# Designing a minibinder around a loop tyrosine

A tyrosine sits in a loop of our target, flanked by a proline and an arginine. The protein is an ASCH domain-containing protein from Bacteroidales, and its designed partner is a 64-residue helical minibinder. Every structure and outcome here is computed, and none is measured.

Target sequence: MSMKTVVLLSKIFFEGHTKAGQPTNFAQSVKDGCKRHTVRSNYAYWEKKIAALKKQGGTLCIRQWSGKPYRSQQETILEVPASVVGIQQVAIAQTGVSQLSAQVDGCEIPISEIARNDGLNSVEFTEFLRPILKNSEGNETTFAVIHFTDFRY

Starting binder: QLSFEEQVKAFVESLKKQPKAFALIKKYGNDDDYEDAFYSADYGDFLALMKAAEEAKKELKEKQ

Computed backbone of the complex, before any changes:
């Protein structure tokens, strides 16, 4: 029996985002190959899940909720074989009012590049992470970049 | 002050202590990996989880 790991993508921008209530279009962006990855704050959890998935030759299932999150069926957007899937650690810090910095292995990566590969523009991406970063006081927060394609930083 | 990850974990642990409400949330999750219900790990999904938990608790009270 093949192992599966699930990643759920939001259909709409959350309340408090500058685009709150508008569609993210993540499902289409994944299918088009434009959304190459997702960024998650729980690196230790995802590193373990992805490592197990790759060891067993499983499948990463990219899904969305059919209706209200946690109160509706999940729908599959795309299934990605573990051989393609990757994970990288990225350190992100808020460096100004609407400014982020990001590093992979100590090398700075432009926020516009990470946002684009996440299926967002820089403003959308920054606002998506802002509530997670608000308690870091300018310190770095470690995120997981979960790759749906063979692209790597 | 708790990190976002710590806030999510604390909420989930509290929800586990309410097994009937927790069961209503898990109904749509992955069977073998409860923590996958929190794997979105973005702010919007955490807000939605909290709301879903409150709705589940309200439903259980109305069935008394």

That tyrosine is the target's Y70. Each candidate is made from the working design, the best binder so far, and compared with it. Changes always refer to binder residues.

## Around the target's Y70 loop

How does G29I look for binding? Promising: predicted binding improves. The binder's loop glycine only grazes target Q74, while isoleucine also comes near W65 and Y70. These contacts are light, but a greasy side chain plausibly suits the aromatic surroundings. G29I enters the working design.

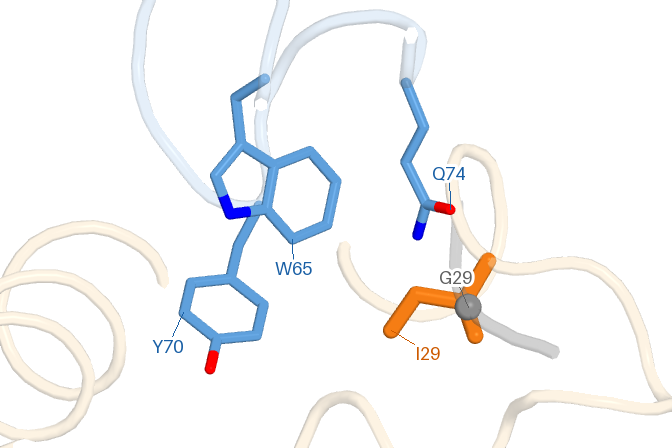
G29I beside target W65, Y70 and Q74, with the old side chain gray, the new one orange and target residues blue. These views use one predicted model apiece and draw its polar contacts as dashes; the description keeps to bonds found in a majority of the models.

Does A48K gain or lose affinity? It is predicted to lose. In the binder's fourth helix, alanine rests against target P69 and Y70. Lysine keeps that contact and adds a hydrogen bond to target S10, which may not repay the cost of confining a long, charged side chain.

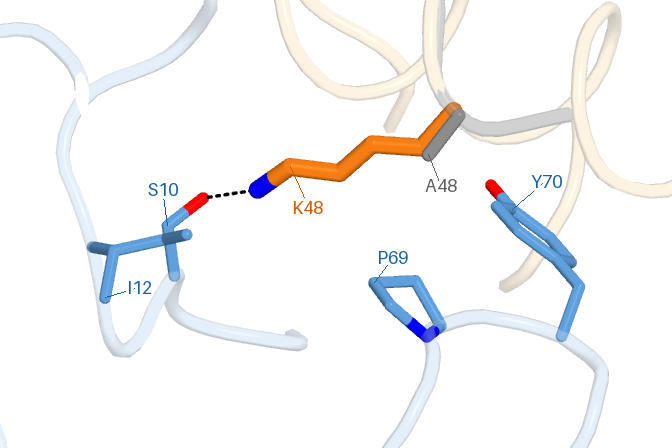
A48K with target S10, P69 and Y70.

Is Y28L+G44A positive, negative or null for affinity? Negative, most likely. The tyrosine in the binder's second helix lies along target R71, S72 and Q73, and leucine no longer reaches Q73. Alanine in the fourth helix improves contact with target F14, but either change could be responsible.

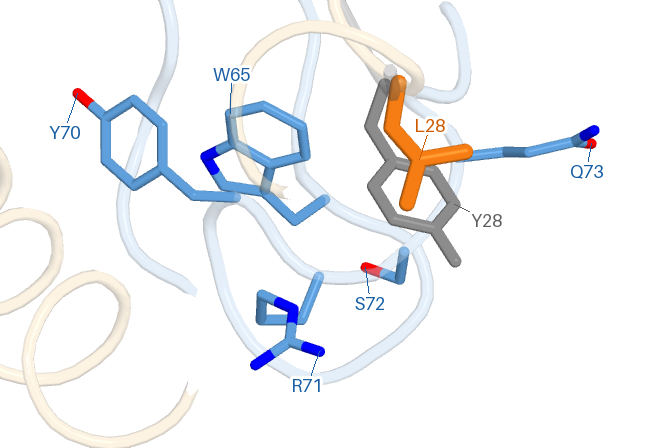
Y28L with target R71, S72 and Q73.

## The binder's N-terminus and third helix

Does Q1F+F38R leave binding intact? No, it impairs predicted binding. At the binder's tip, phenylalanine trades a hydrogen bond to the backbone of target N135 for contact with N135 and S136. In the third helix, arginine abandons the old ring's contact with target Y70. That loss is a plausible cause, though the pair hides each change's share.

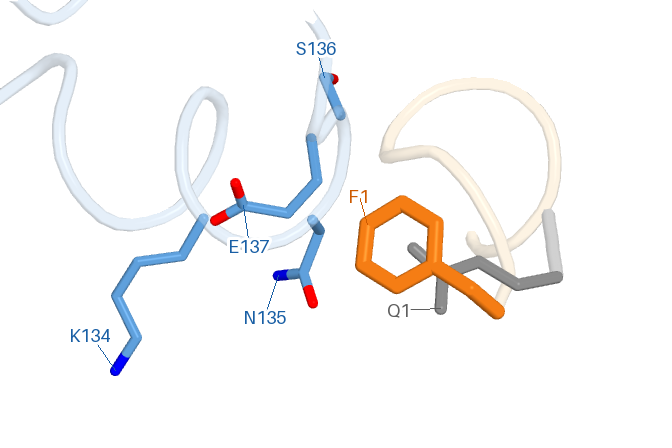
Q1F near target N135 and S136.

If we introduce Y28E+A37I, does binding go down? No, it holds steady in the prediction. Glutamate gives up target S72 and Q73 but forms a salt bridge with R71. Isoleucine keeps the backbone hydrogen bond to target Y70 and nestles against L8, W65 and Y70. Gains and losses may cancel, and the working design stays as it is.

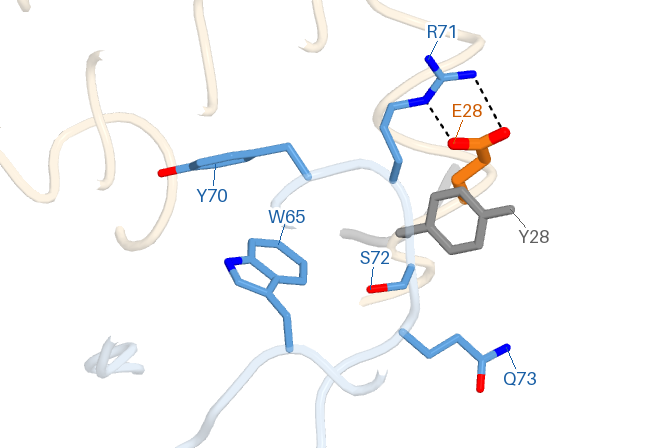
Y28E with target R71, S72 and Q73.

After D45N, how well does this binder bind? Probably about as well as before. The aspartate, early in the fourth helix, only skirts target L8, S10, R40 and Y70. Asparagine donates a hydrogen bond to the L8 backbone, while binder E55 loses its salt bridge to target K68. The charge here seems dispensable, but the change is not kept.

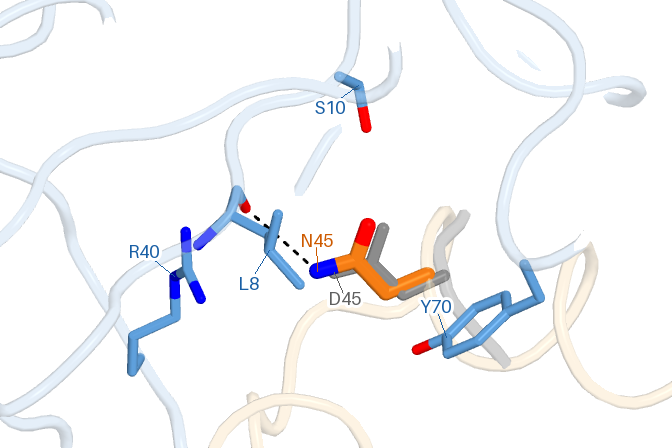
D45N among target L8, S10, R40 and Y70.

How does S40W+D45I look? Very poor: predicted binding deteriorates sharply. Binder S40, in the third helix, touches target W46 and hydrogen-bonds to R40 through its backbone. Tryptophan merely brushes target L8 and R40, isoleucine hardly reaches S10, and the whole binder shifts. The large ring may not fit, although the isoleucine could contribute too.

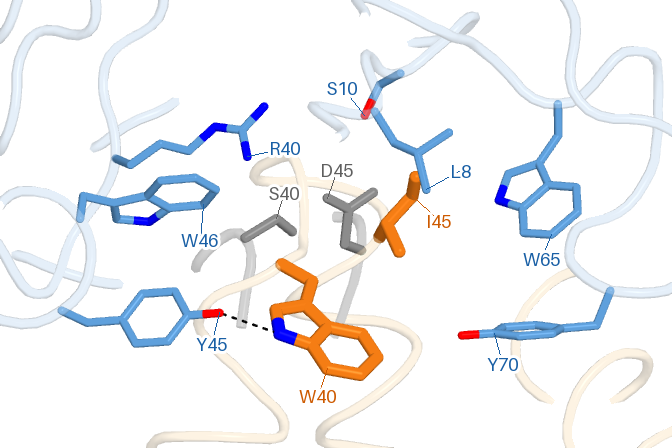
S40W+D45I with target L8, S10, R40 and W46.

Does D36M gain or lose affinity? The model says it loses. This third-helix aspartate hydrogen-bonds to target Y45 and the V6 backbone, and forms a salt bridge with K49. Methionine simply leans on Y45, suggesting that greasy contact is a poor substitute for those polar bonds.

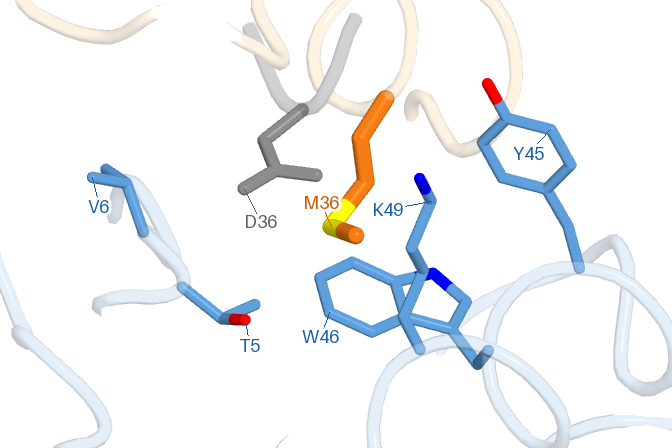
D36M with target V6, Y45 and K49.

## The first and third helices and the adjoining loop

Is V8K+A37S positive, negative or null? Positive, most likely. Binder position 8, in the first helix, has no lasting target contact with either side chain. Serine at 37 keeps the backbone bond to target Y70 and adds a hydrogen bond to Q74. Elsewhere, binder D31 pairs with target R63, and binder S40 bonds to the target's L8 backbone. Serine offers the more visible explanation, but neither change is tested alone. Both join the working design.

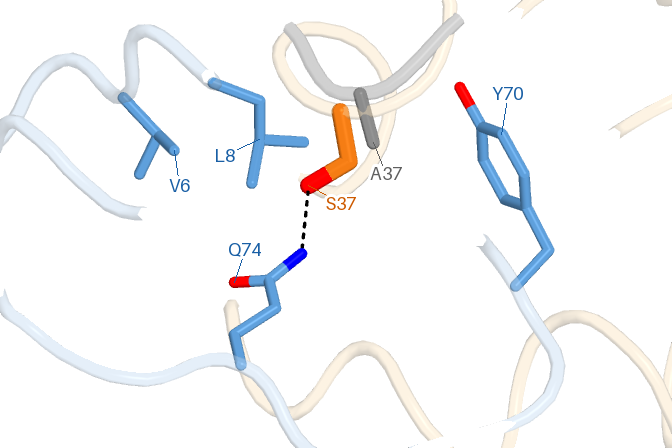
A37S with target Y70 and Q74.

Does F4M leave binding intact? No, predicted binding suffers badly. Both side chains touch target I132 from the first helix, so that contact does not explain the drop. Salt bridges rearrange elsewhere, and the rigid ring may help hold the binder in position.

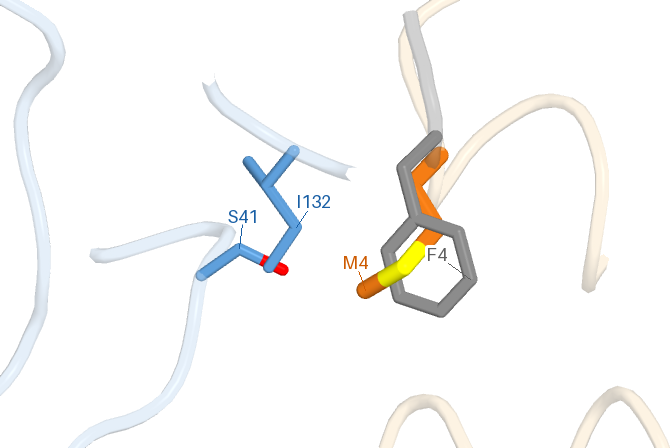
F4M near target S41 and I132.

With A41M, does binding go down? Yes, the model has it dropping steeply. Methionine, in the loop after the third helix, presses against target Y70, which alanine only grazes. However, binder D31 loses its salt bridge to target R63, and binder S40 loses a hydrogen bond to target R40. The extra bulk may unsettle a close fit.

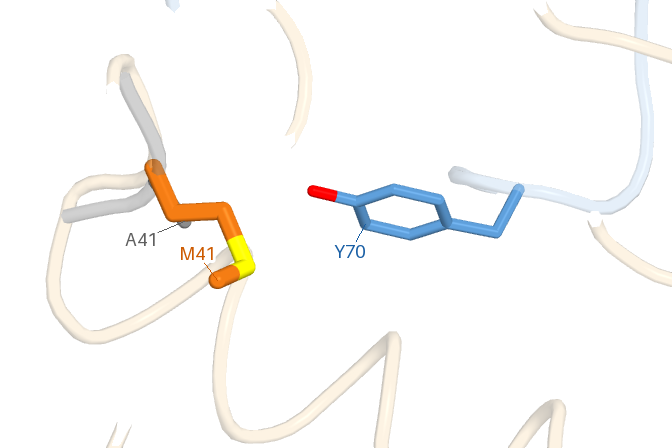
A41M beside target Y70.

After D42S+Y43N, how well does the binder bind? Probably far less well. Serine in the loop keeps the hydrogen bond to target S10 but loses touch with F128. Asparagine, starting the fourth helix, leaves target F14 and P131 for S41 and I132. Uncovering that hydrophobic patch is a plausible cost, and both changes take part in it.

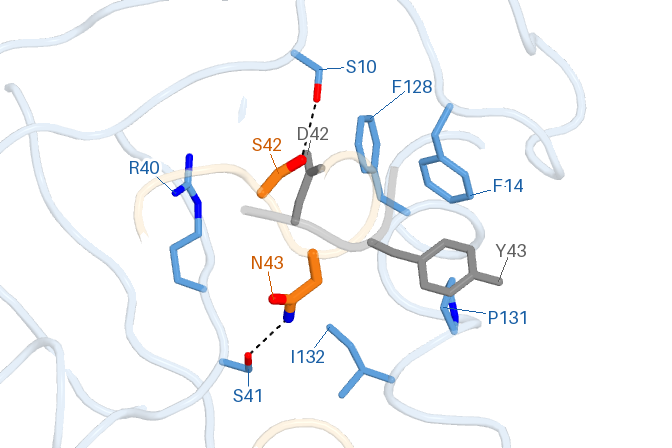
D42S+Y43N with target S10, F14, F128 and P131.

## The second helix and contacts along the third

How does Y28K+D42N look? Poor; predicted binding deteriorates. The binder's tyrosine now spans target Y70 through Q73, whereas lysine touches only R71, a residue of like charge. Asparagine keeps the bond to target S10 but loses F128. Either loss could matter.

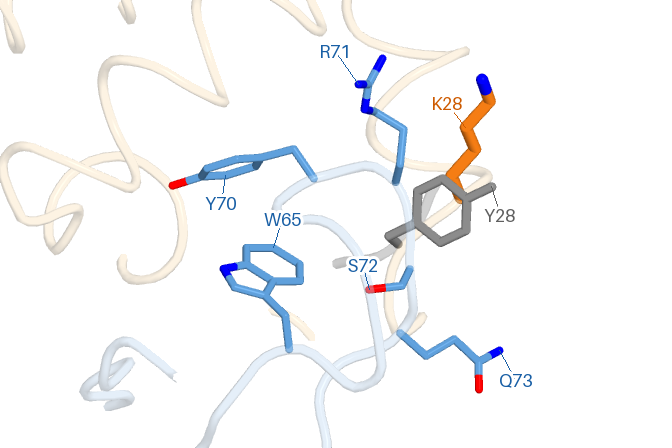
Y28K with target Y70, R71, S72 and Q73.

Does Q1R+D36N gain or lose affinity? Neither; predicted affinity is conserved. Arginine at the binder's tip settles against target N135. Asparagine gives up the salt bridge to target K49 but keeps the hydrogen bonds to Y45 and the V6 backbone. Set beside D36M, this suggests that those bonds matter more than the charge, unless the arginine is compensating. The pair is not adopted.

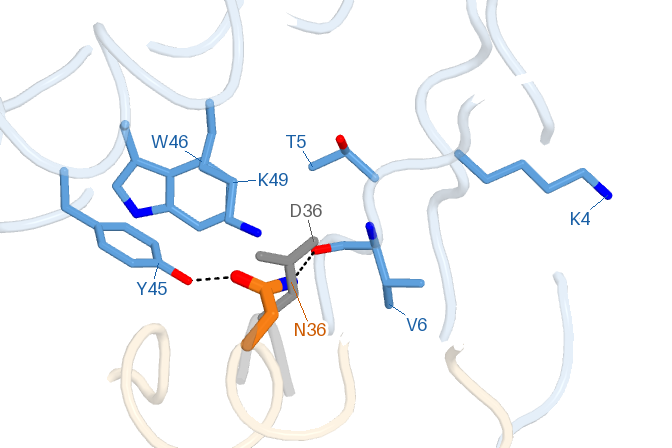
D36N with target V6, Y45 and K49.

Is I29V+Y43L positive, negative or null? Strongly negative, most likely. The shorter valine loses the contact that isoleucine now makes with target Y70. Leucine still meets target F14 and P131, though it lacks tyrosine's flat face. Both changes shrink a side chain beside a target ring, and their effects cannot be separated.

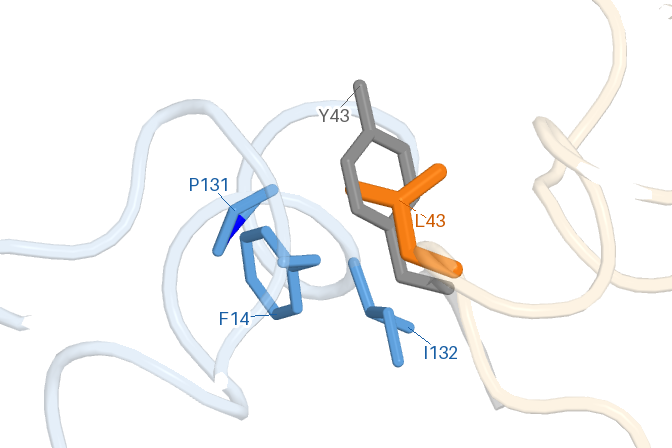
Y43L with target F14, P131 and I132.

Does I25K leave binding intact? No, it severely impairs predicted binding. Isoleucine in the second helix sits against target Y70, while lysine scarcely reaches it. The change removes hydrophobic cover and puts a positive charge in the neighborhood of target R71, both plausible penalties.

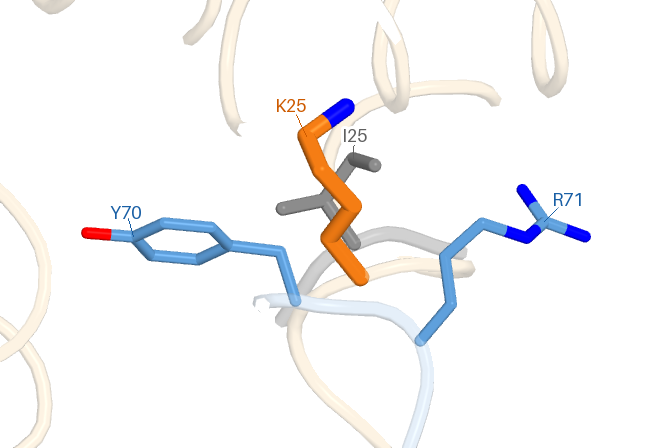
I25K beside target Y70 and R71.

## The target's S41, Y45 and R71 surfaces

If we introduce E5R, does binding go down? Yes, it is predicted to plunge. The first-helix glutamate hydrogen-bonds to target S41 and lies against S41 and N42. Arginine retains only the N42 contact, suggesting that this spot prefers a hydrogen-bond acceptor.

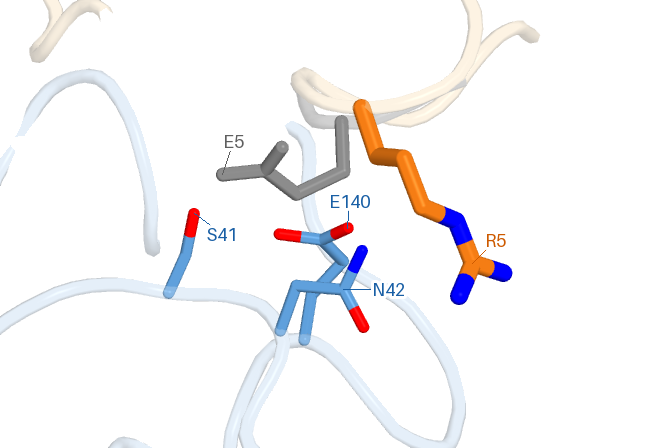
E5R with target S41 and N42.

After D36L+Y39M, how well does the binder bind? Probably much worse than before. Leucine, like methionine earlier at 36, touches target Y45 but makes none of aspartate's polar bonds. Methionine at 39 also drops the third helix's ring-to-ring contact with target Y45, which may compound the damage.

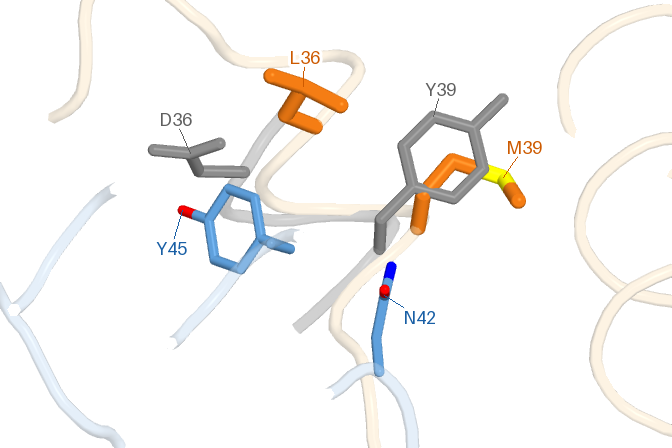
D36L+Y39M with target N42 and Y45, the old binder laid onto the new pose.

How does Y28T look? Very poor, with a large fall in predicted binding. Threonine reaches only target R71, where tyrosine covers Y70 through Q73, and binder S40 loses hydrogen bonds as well. This lone change suggests that the ring's broad contact is valuable. The earlier neutral result with glutamate may owe something to its salt bridge or to the accompanying A37I.

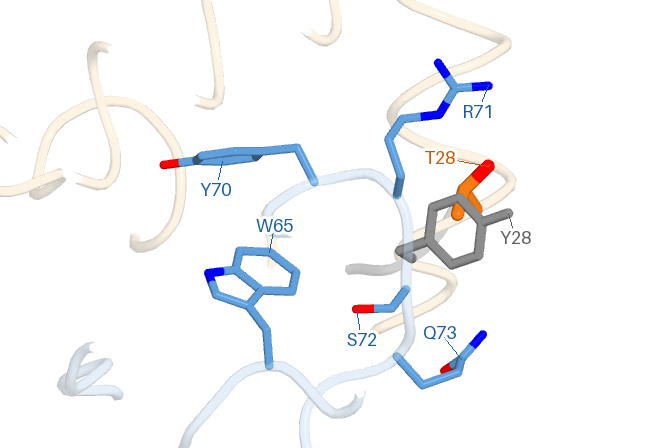
Y28T with target Y70, R71, S72 and Q73.

## What this target wants

The best design carries V8K+G29I+A37S. It is predicted to bind far better than the start, and its interface is modelled with confidence.

Final binder: QLSFEEQKKAFVESLKKQPKAFALIKKYINDDDYEDSFYSADYGDFLALMKAAEEAKKELKEKQ

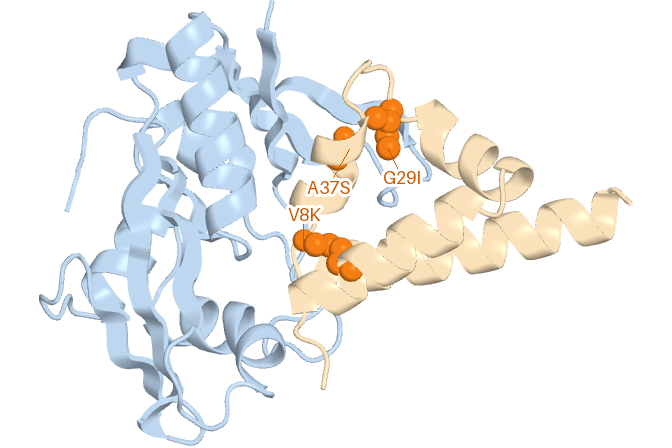
The final complex, with the target pale blue, the binder pale orange and side chains that differ from the start as orange spheres.

The predictions favor hydrophobic cover around target Y70, supplied by binder I25, Y28, I29, F38 and L49. Nearby they favor small residues, with alanine at binder positions 41 and 48. Serine at 37 reaches target Q74, though its benefit appears only together with V8K.

Along the third helix, the models prefer aspartate or perhaps asparagine at binder position 36, bonding to target Y45 and the V6 backbone. Binder S40 seems best left small and polar. Glutamate suits binder position 5, facing target S41. Binder D31, D33, E55 and E59 pair with target R63, K49 and R71, although none is tested directly.

Aromatic rings are favored at binder position 4, against target I132, and at 28, along the Y70 loop. Evidence from paired changes also points to keeping binder Y39 against target Y45, and binder Y43 against target F14 and P131.

The predictions argue against trimming those rings, making binder position 36 greasy, adding bulk at 40 or 41, and placing positive charge at 5, 25 or 48. A new contact is worth little here if it disturbs the ones already in place.